User: The target is a CheW-like domain-containing protein from Shewanella.

Target sequence: MIKSMLTKVINLEPRYLGLISVDMDLDAERIIIMDRISGSILNNTLRPQSGISKTIVSKNYTTLNNIIVGIVDDNMTYNCKFIDGIQAELVDANTVDISQ

Starting nanobody, numbered sequentially: EVQLQASGGGLVQAGGSLRLSCAASGRTLSRSTVAWFRQAPGKEREFVTAILRSDGSTSYTDSVKGRFTISRDNAKNTVYLEMNSLKPEDTAVYYCATGDGFGVSAYRQENGYDYWGQGTQVTVSS

This is the structural model for those sequences.
Amino acid sequence: MIKSMLTKVINLEPRYLGLISVDMDLDAERIIIMDRISGSILNNTLRPQSGISKTIVSKNYTTLNNIIVGIVDDNMTYNCKFIDGIQAELVDANTVDISQ
Amino acid sequence: EVQLQASGGGLVQAGGSLRLSCAASGRTLSRSTVAWFRQAPGKEREFVTAILRSDGSTSYTDSVKGRFTISRDNAKNTVYLEMNSLKPEDTAVYYCATGDGFGVSAYRQENGYDYWGQGTQVTVSS
């Protein structure tokens, strides 16, 4: 009897996800990421200390331009700014660096 | 009006080096996210590298890490791409791009950038 069938397969099967990497404007205080079709909020968080926001989304966003990314100013000094038509980058979930 | 001028391309042998320049007018690049993209014949434009406004850090696509270096010269309002150990697969038209002054930079995707330079051709012969 070969026992190789009992071995758990780890890290050799890629798990693909989408990554949205954003270099936030210096005055931005919050990032909001939305699906432009459904209106679902994919991320709504305060500016990370580095100013670099990394958001993991479904791999389905890596072949579609269905993401809206917005920055807002919680003290309301500036108007918000949104860009649409963003396509997430395909990444390997086992190796991606999402530190902020 | 924001204008970007990419230059420094040419023909080089494999293993050689080139330095590309992206000079700007109408916008200060030192406070901007600036990227290089490239497009090989018959392929879509792809991300190569960016220098980020938020912390000055750099991001590279995997195939160029350790070989390419992006840098910024604030006095000349210019961003450079130093390309070393060039390979035939690096052959492409190289474009520089920057984002809006008040905007979001989705810095690894081409539609995260608002202003684009003219391309400069890099050809690496075997």
């Amino acid at each position: 009897m070969i026992k190789s069938m009992l071995t758990k397969v780890i890290n050799l099967e890629p798990r693909y996800l989408g990554l949205i990497s954003v270099d936030m404007d210096l005055d931005a205080e919050r990032i909001i990421i939305m699906d432009r079709i459904s209106g679902s909020i994919l991320n709504n968080t305060l500016r990370p200390q580095s100013g670099i926001s990394k958001t993991i989304v479904s791999k389905n966003y890596t072949t579609l331009n269905n993401i809206i990314v917005g920055i807002v100013d919680d003290n309301m000094t500036y108007n918000c700014k949104f860009i649409d038509g963003i396509q997430a980058e395909l990444v390997d979930a086992n190796t991606v660096d999402i530190s902020q | 009006e924001v204008q970007l001028q990419a230059s420094g391309g040419g023909l080089v042998q494999a293993g050689g080096s080139l330095r590309l320049s992206c000079a700007a007018s109408g916008r200060t690049l030192s406070r901007s996210t600036v990227a290089w993209f490239r497009q090989a014949p018959g392929k879509e434009r792809e991300f190569v590298t960016a220098i980020l406004r938020s912390d000055g850090s750099t991001s590279y696509t995997d195939s160029v890490k350790g070989r390419f270096t992006i840098s910024r010269d604030n006095a000349k309002n210019t961003v450079y791409l130093e390309m070393n150990s060039l390979k035939p697969e690096d052959t492409a038209v190289y474009y520089c791009a920057t984002g809006d002054g008040f905007g979001v930079s989705a810095y690894r995707q081409e539609n995260g950038y608002d202003y684009w330079g003219q391309g400069t051709q890099v050809t690496v012969s075997s």

Model: All structures and binding outcomes here are computed predictions, not laboratory measurements.

User: What does proline in place of the nanobody's Glu110 do?

Model: Glu110, in CDR3, has no consistent contact with the target. Predicted affinity is about the same, so the starting nanobody remains the working design. Proline makes no lasting contact either, which probably explains the tolerance.

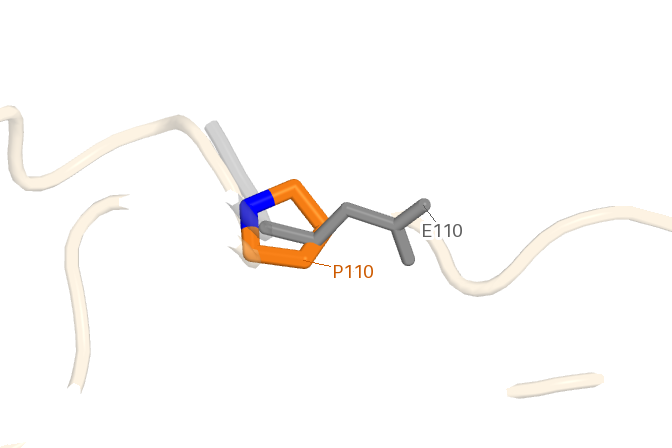
Proline in place of Glu110, with the old side chain gray and the new orange; target residues, blue in close-ups, are too distant to appear. Here and below, any dashes link polar atoms that lie close in one sampled model; a bond that most other predictions lack is treated as absent in the text.

User: What about glycine in place of Arg53, tyrosine in place of Arg108 and alanine in place of Gly112?

Model: Arg53, in CDR2, hydrogen-bonds to target Asp23 and rests against target Asp25. In CDR3, Arg108 forms a salt bridge with target Glu89, while Gly112 has no regular partner. The combination is predicted to bind worse and cannot be placed reliably. Removing arginines beside acidic residues may be costly, but no single substitution can be blamed.

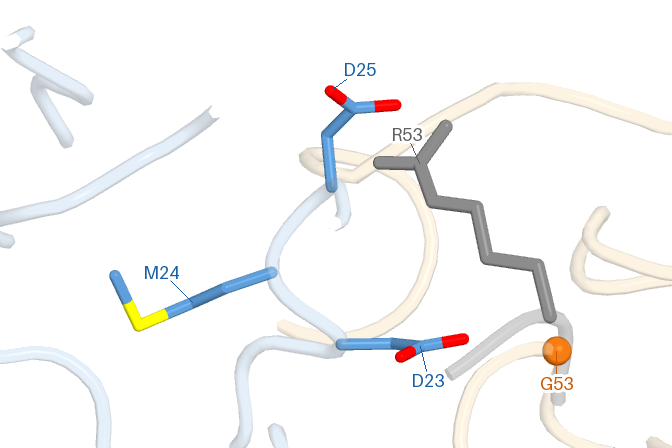
Glycine in place of Arg53, with target Asp23, Met24 and Asp25.

User: And arginine in place of Leu52?

Model: This CDR2 leucine lies against target Asp23 and Ile52. Predicted affinity is lower, and the binding arrangement becomes uncertain. Despite the nearby acid, a long, charged side chain may fit poorly against isoleucine.

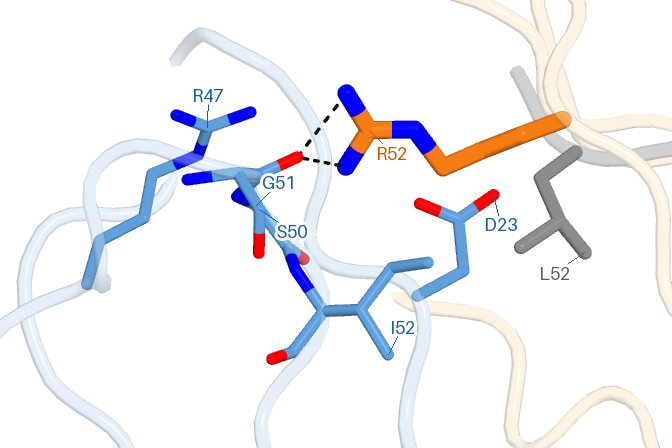
Arginine in place of Leu52, with target Asp23, Arg47 and Ile52.

User: Proline in place of Arg53?

Model: Arg53 uses both backbone and side chain to hydrogen-bond with target Asp23. The variant underperforms in silico, with no dependable placement. Proline cannot donate hydrogen bonds and restricts the backbone, either of which could disturb this contact.

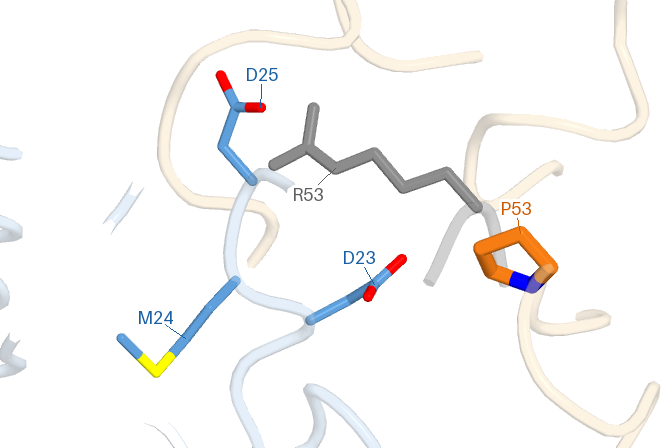
Proline in place of Arg53, with target Asp23, Met24 and Asp25.

User: How does aspartate in place of Gly103 fare?

Model: Gly103, in CDR3, only grazes target Asp25, Ile71 and Lys81. The variant is predicted to bind better and becomes the working design. Asp103 pairs its backbone with that of target Asp25 and leans on target Lys81. Nanobody Arg53, Phe102 and Val104 gain contacts with target Asp23, Asp27 and Gly70, respectively. A better-seated loop may outweigh the repulsion between Asp103 and target Asp25.

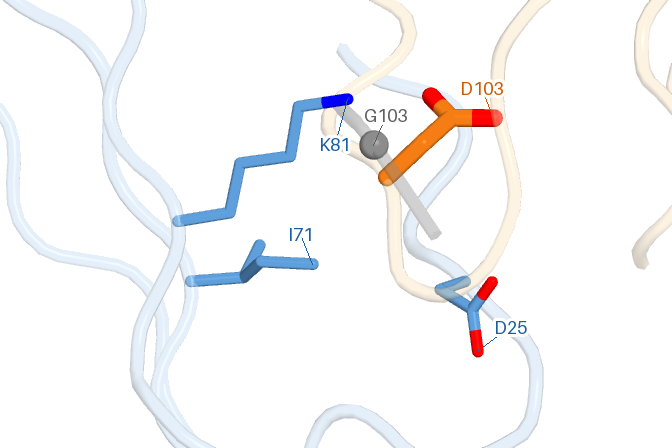
Aspartate in place of Gly103, with target Asp25, Ile71 and Lys81.

User: On this background, what does arginine in place of Leu52 do?

Model: Leu52 still sits against target Asp23 and Ile52. Predicted affinity is far lower, and no trustworthy complex emerges. This again suggests a need for a nonpolar side chain.

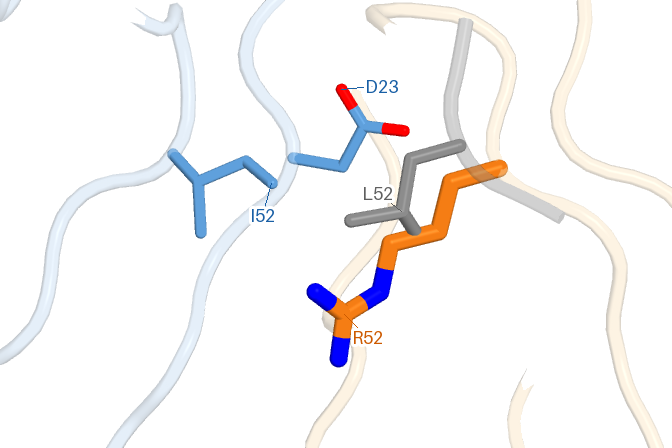
Arginine in place of Leu52, with target Asp23 and Ile52.

User: And leucine in place of Arg53?

Model: Arg53 now hydrogen-bonds to target Asp23 and Met24 and forms a salt bridge with target Asp25. The predicted effect is strongly negative. New contacts are uncertain, but leucine lacks arginine's charge and side-chain donors, a likely cause.

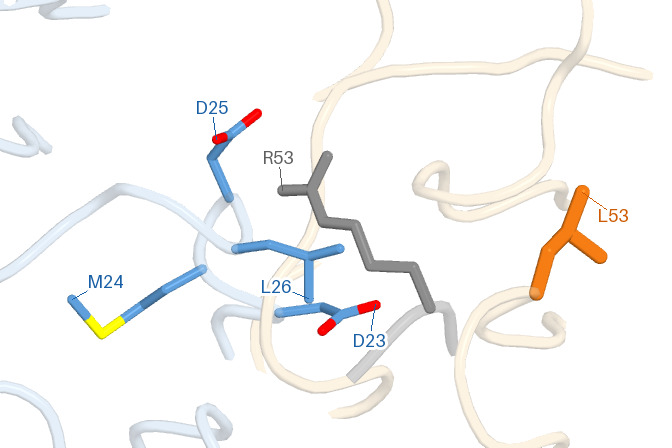
Leucine in place of Arg53, overlaid on the earlier pose, with target Asp23, Met24 and Asp25.

User: What about a round with aspartate in place of Leu52, glutamine in place of Asp55 and lysine in place of Ser57?

Model: Leu52 contacts target Asp23 and Ile52, while the other two CDR2 residues just brush that isoleucine. The variant is predicted to bind far worse, with its position unresolved. An acid beside target Asp23 could be repelled, though this round does not isolate that effect.

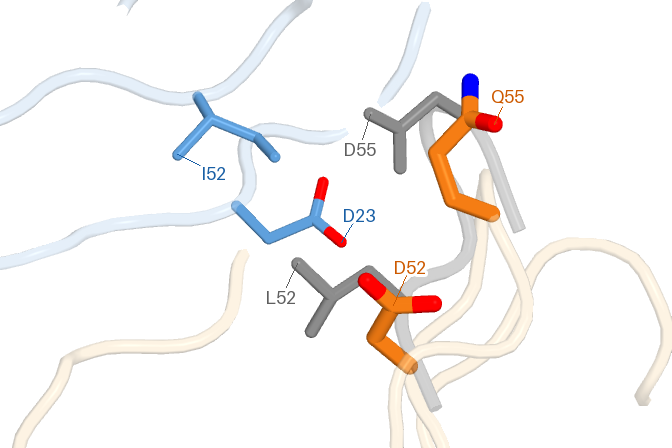
Aspartate in place of Leu52 and glutamine in place of Asp55, with target Asp23 and Ile52.

User: Phenylalanine in place of Arg53?

Model: The arginine engages the target from Asp23 to Asp25. This substitution is predicted to be severely damaging and leaves no reliable arrangement. Like glycine, proline and leucine, phenylalanine offers no polar side chain, which this acidic stretch seems to need.

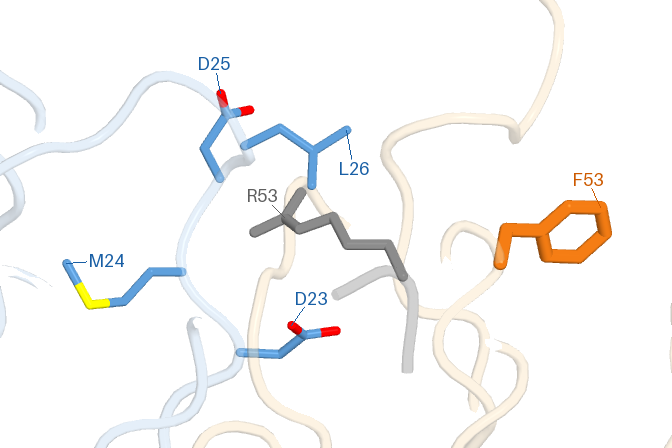
Phenylalanine in place of Arg53, overlaid on the earlier pose, with target Asp23, Met24 and Asp25.

User: What happens with serine in place of Asp100?

Model: Asp100, in CDR3, makes only glancing contact with target Lys81. The substitution is predicted to be tolerated, without gain, and is not kept. Serine hydrogen-bonds to that lysine, and the backbone of nanobody Phe102 bonds to target Asp25. These may simply offset a lost charge attraction.

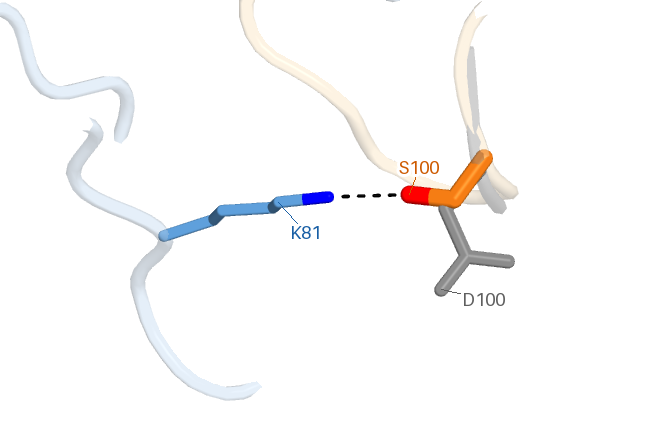
Serine in place of Asp100, with target Lys81.

User: How about arginine in place of Ser105, tyrosine in place of Ala106 and isoleucine in place of Gly112?

Model: In CDR3, Ser105 pairs backbones with target Asp23. Ala106 and Gly112 skim target Ile83 and Ile86, and Ala106 also grazes target Ser21 and Val22. The variant underperforms badly in silico and cannot be positioned with confidence. All three substitutions add bulk, so crowding is plausible.

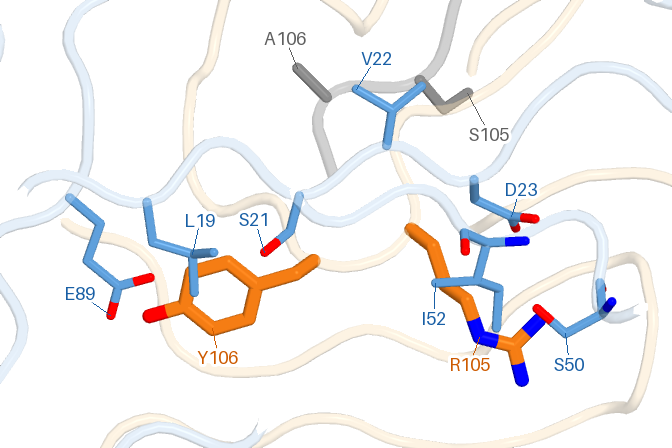
Arginine in place of Ser105 and tyrosine in place of Ala106, overlaid on the earlier pose, with target Ser21, Val22 and Asp23.

User: And proline in place of Gly101, glycine in place of Asp103 and proline in place of Glu110?

Model: Gly101, in CDR3, lightly touches target Asp25. Asp103 bonds to that residue and contacts target Lys81, while Glu110 has no stable partner. Predicted affinity is higher, making this the working design.

Gly103 keeps the backbone bond without the like-charge pairing, and the prolines add no contacts. Nanobody Asp100 gains a salt bridge with target Lys81 and Ala106 settles against target Ile86, while Phe102 loses its packing against target Asp25, Asp27 and Ala28. Less repulsion and a stiffer loop may both help, but the credit cannot be divided.

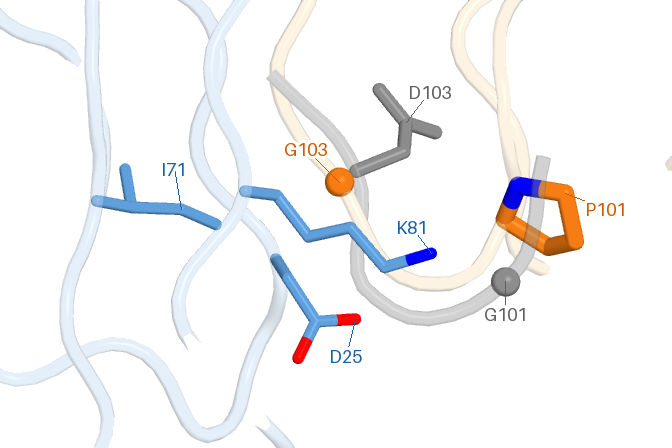
Glycine in place of Asp103 and proline in place of Gly101, with target Asp25, Ile71 and Lys81.

User: What does asparagine in place of Gly103 do?

Model: Gly103 now pairs with the backbone of target Asp25. Predicted affinity is much lower. Asparagine loses that bond and only skims target Asp25, Ile71 and Lys81, and nanobody Asp100 loses its salt bridge. Since aspartate fits on the earlier background, size alone is an unlikely explanation; perhaps the proline-containing loop needs glycine's backbone freedom.

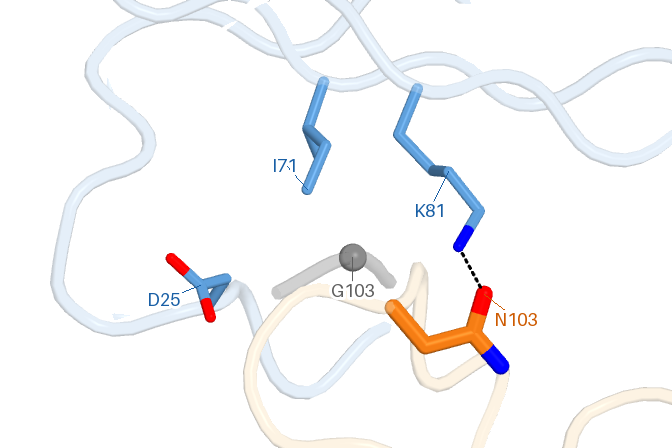
Asparagine in place of Gly103, with target Asp25, Ile71 and Lys81.

User: Serine in place of Asn111?

Model: Asn111, in CDR3, hydrogen-bonds to the backbone of target Gly85. The predicted effect is negative. Serine bonds to the backbone of target Gln87 instead, so the shorter side chain may anchor the loop less favorably.

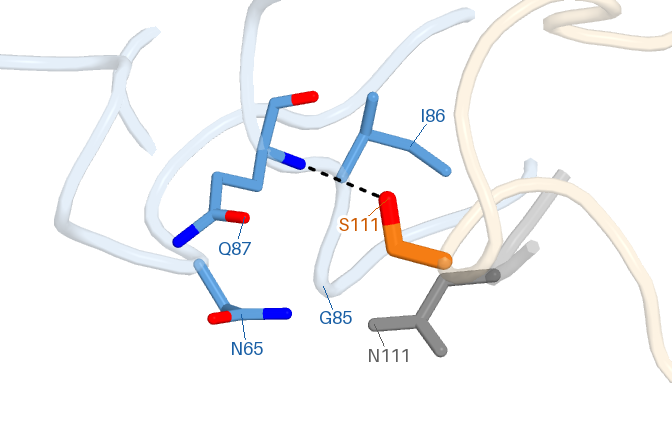
Serine in place of Asn111, with target Gly85, Ile86 and Gln87.

User: What about glutamine in place of Ala106?

Model: Ala106 nestles against target Ile86. The variant is predicted to bind far worse, and its contacts cannot be assigned reliably. A longer, polar side chain probably does not fit there, consistent with the round that includes tyrosine at this position.

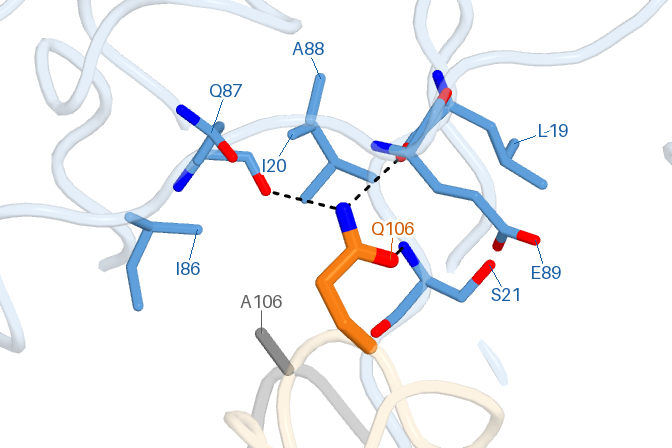
Glutamine in place of Ala106, with target Ser21, Ile86 and Glu89.

User: And arginine in place of Ser54?

Model: Ser54, in CDR2, now makes only faint contacts, including with target Asp23, Ser50 and Ile52. The substitution is predicted to be advantageous and joins the working design. Arg54 rests against target Ser50, and nanobody Val104 gains contact with target Met24. Longer reach may improve the fit; the new arginine shows no salt bridge.

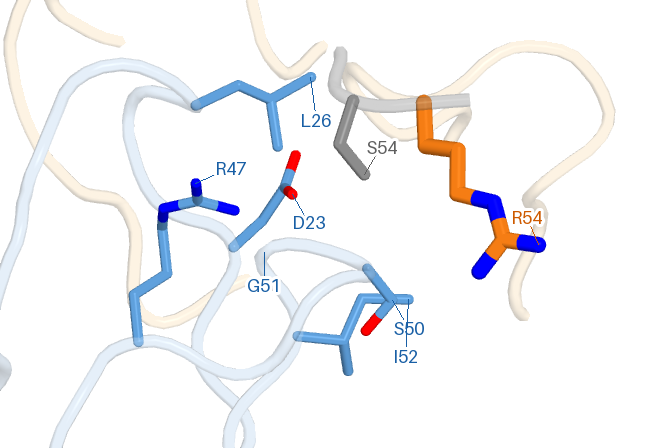
Arginine in place of Ser54, with target Asp23, Ser50 and Ile52.

User: Which design is best overall?

Model: The one carrying Arg54, Pro101 and Pro110, with position 103 back to glycine. Its predicted affinity is far higher than the starting nanobody's, and its interface is modelled with confidence.

Final sequence: EVQLQASGGGLVQAGGSLRLSCAASGRTLSRSTVAWFRQAPGKEREFVTAILRRDGSTSYTDSVKGRFTISRDNAKNTVYLEMNSLKPEDTAVYYCATGDPFGVSAYRQPNGYDYWGQGTQVTVSS

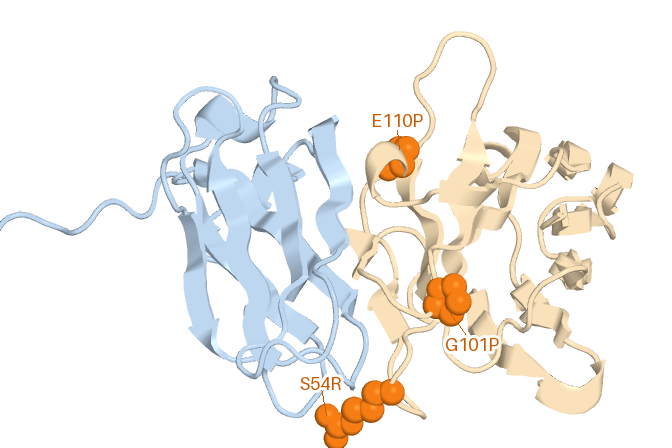
The final complex, with the target pale blue, the nanobody pale orange and side chains that differ from the start as orange spheres.

User: What does this target want from a binder?

Model: The predictions favor a CDR3 that lies along the target's backbone, with nanobody Gly103, Ser105 and Tyr107 bonding to target Asp25, Asp23 and Ser21, respectively. Nonpolar side chains accompany this pairing: Val104 meets target Met24, Val69, Ile71 and Ile83, small Ala106 fits against target Ile86, and Leu52 and Tyr107 cover target Ile52.

They also favor complementary polar groups. Nanobody Thr33 and Arg53 engage target Asp23, and Asn111 reaches target Gly85. Nanobody Arg31, Arg108 and Asp100 form salt bridges with target Asp25, Glu89 and Lys81, respectively, although serine is tolerated at 100 before that bridge forms. Arginine at 54 improves predicted binding, whereas the roles of nanobody Arg31, Thr33, Val104 and Tyr107 rest on modelled contacts alone.

In the binder, the predictions argue against charge at 52, nonpolar replacements for Arg53, bulk at 106, serine at 111, and asparagine at 103 in the proline-containing loop.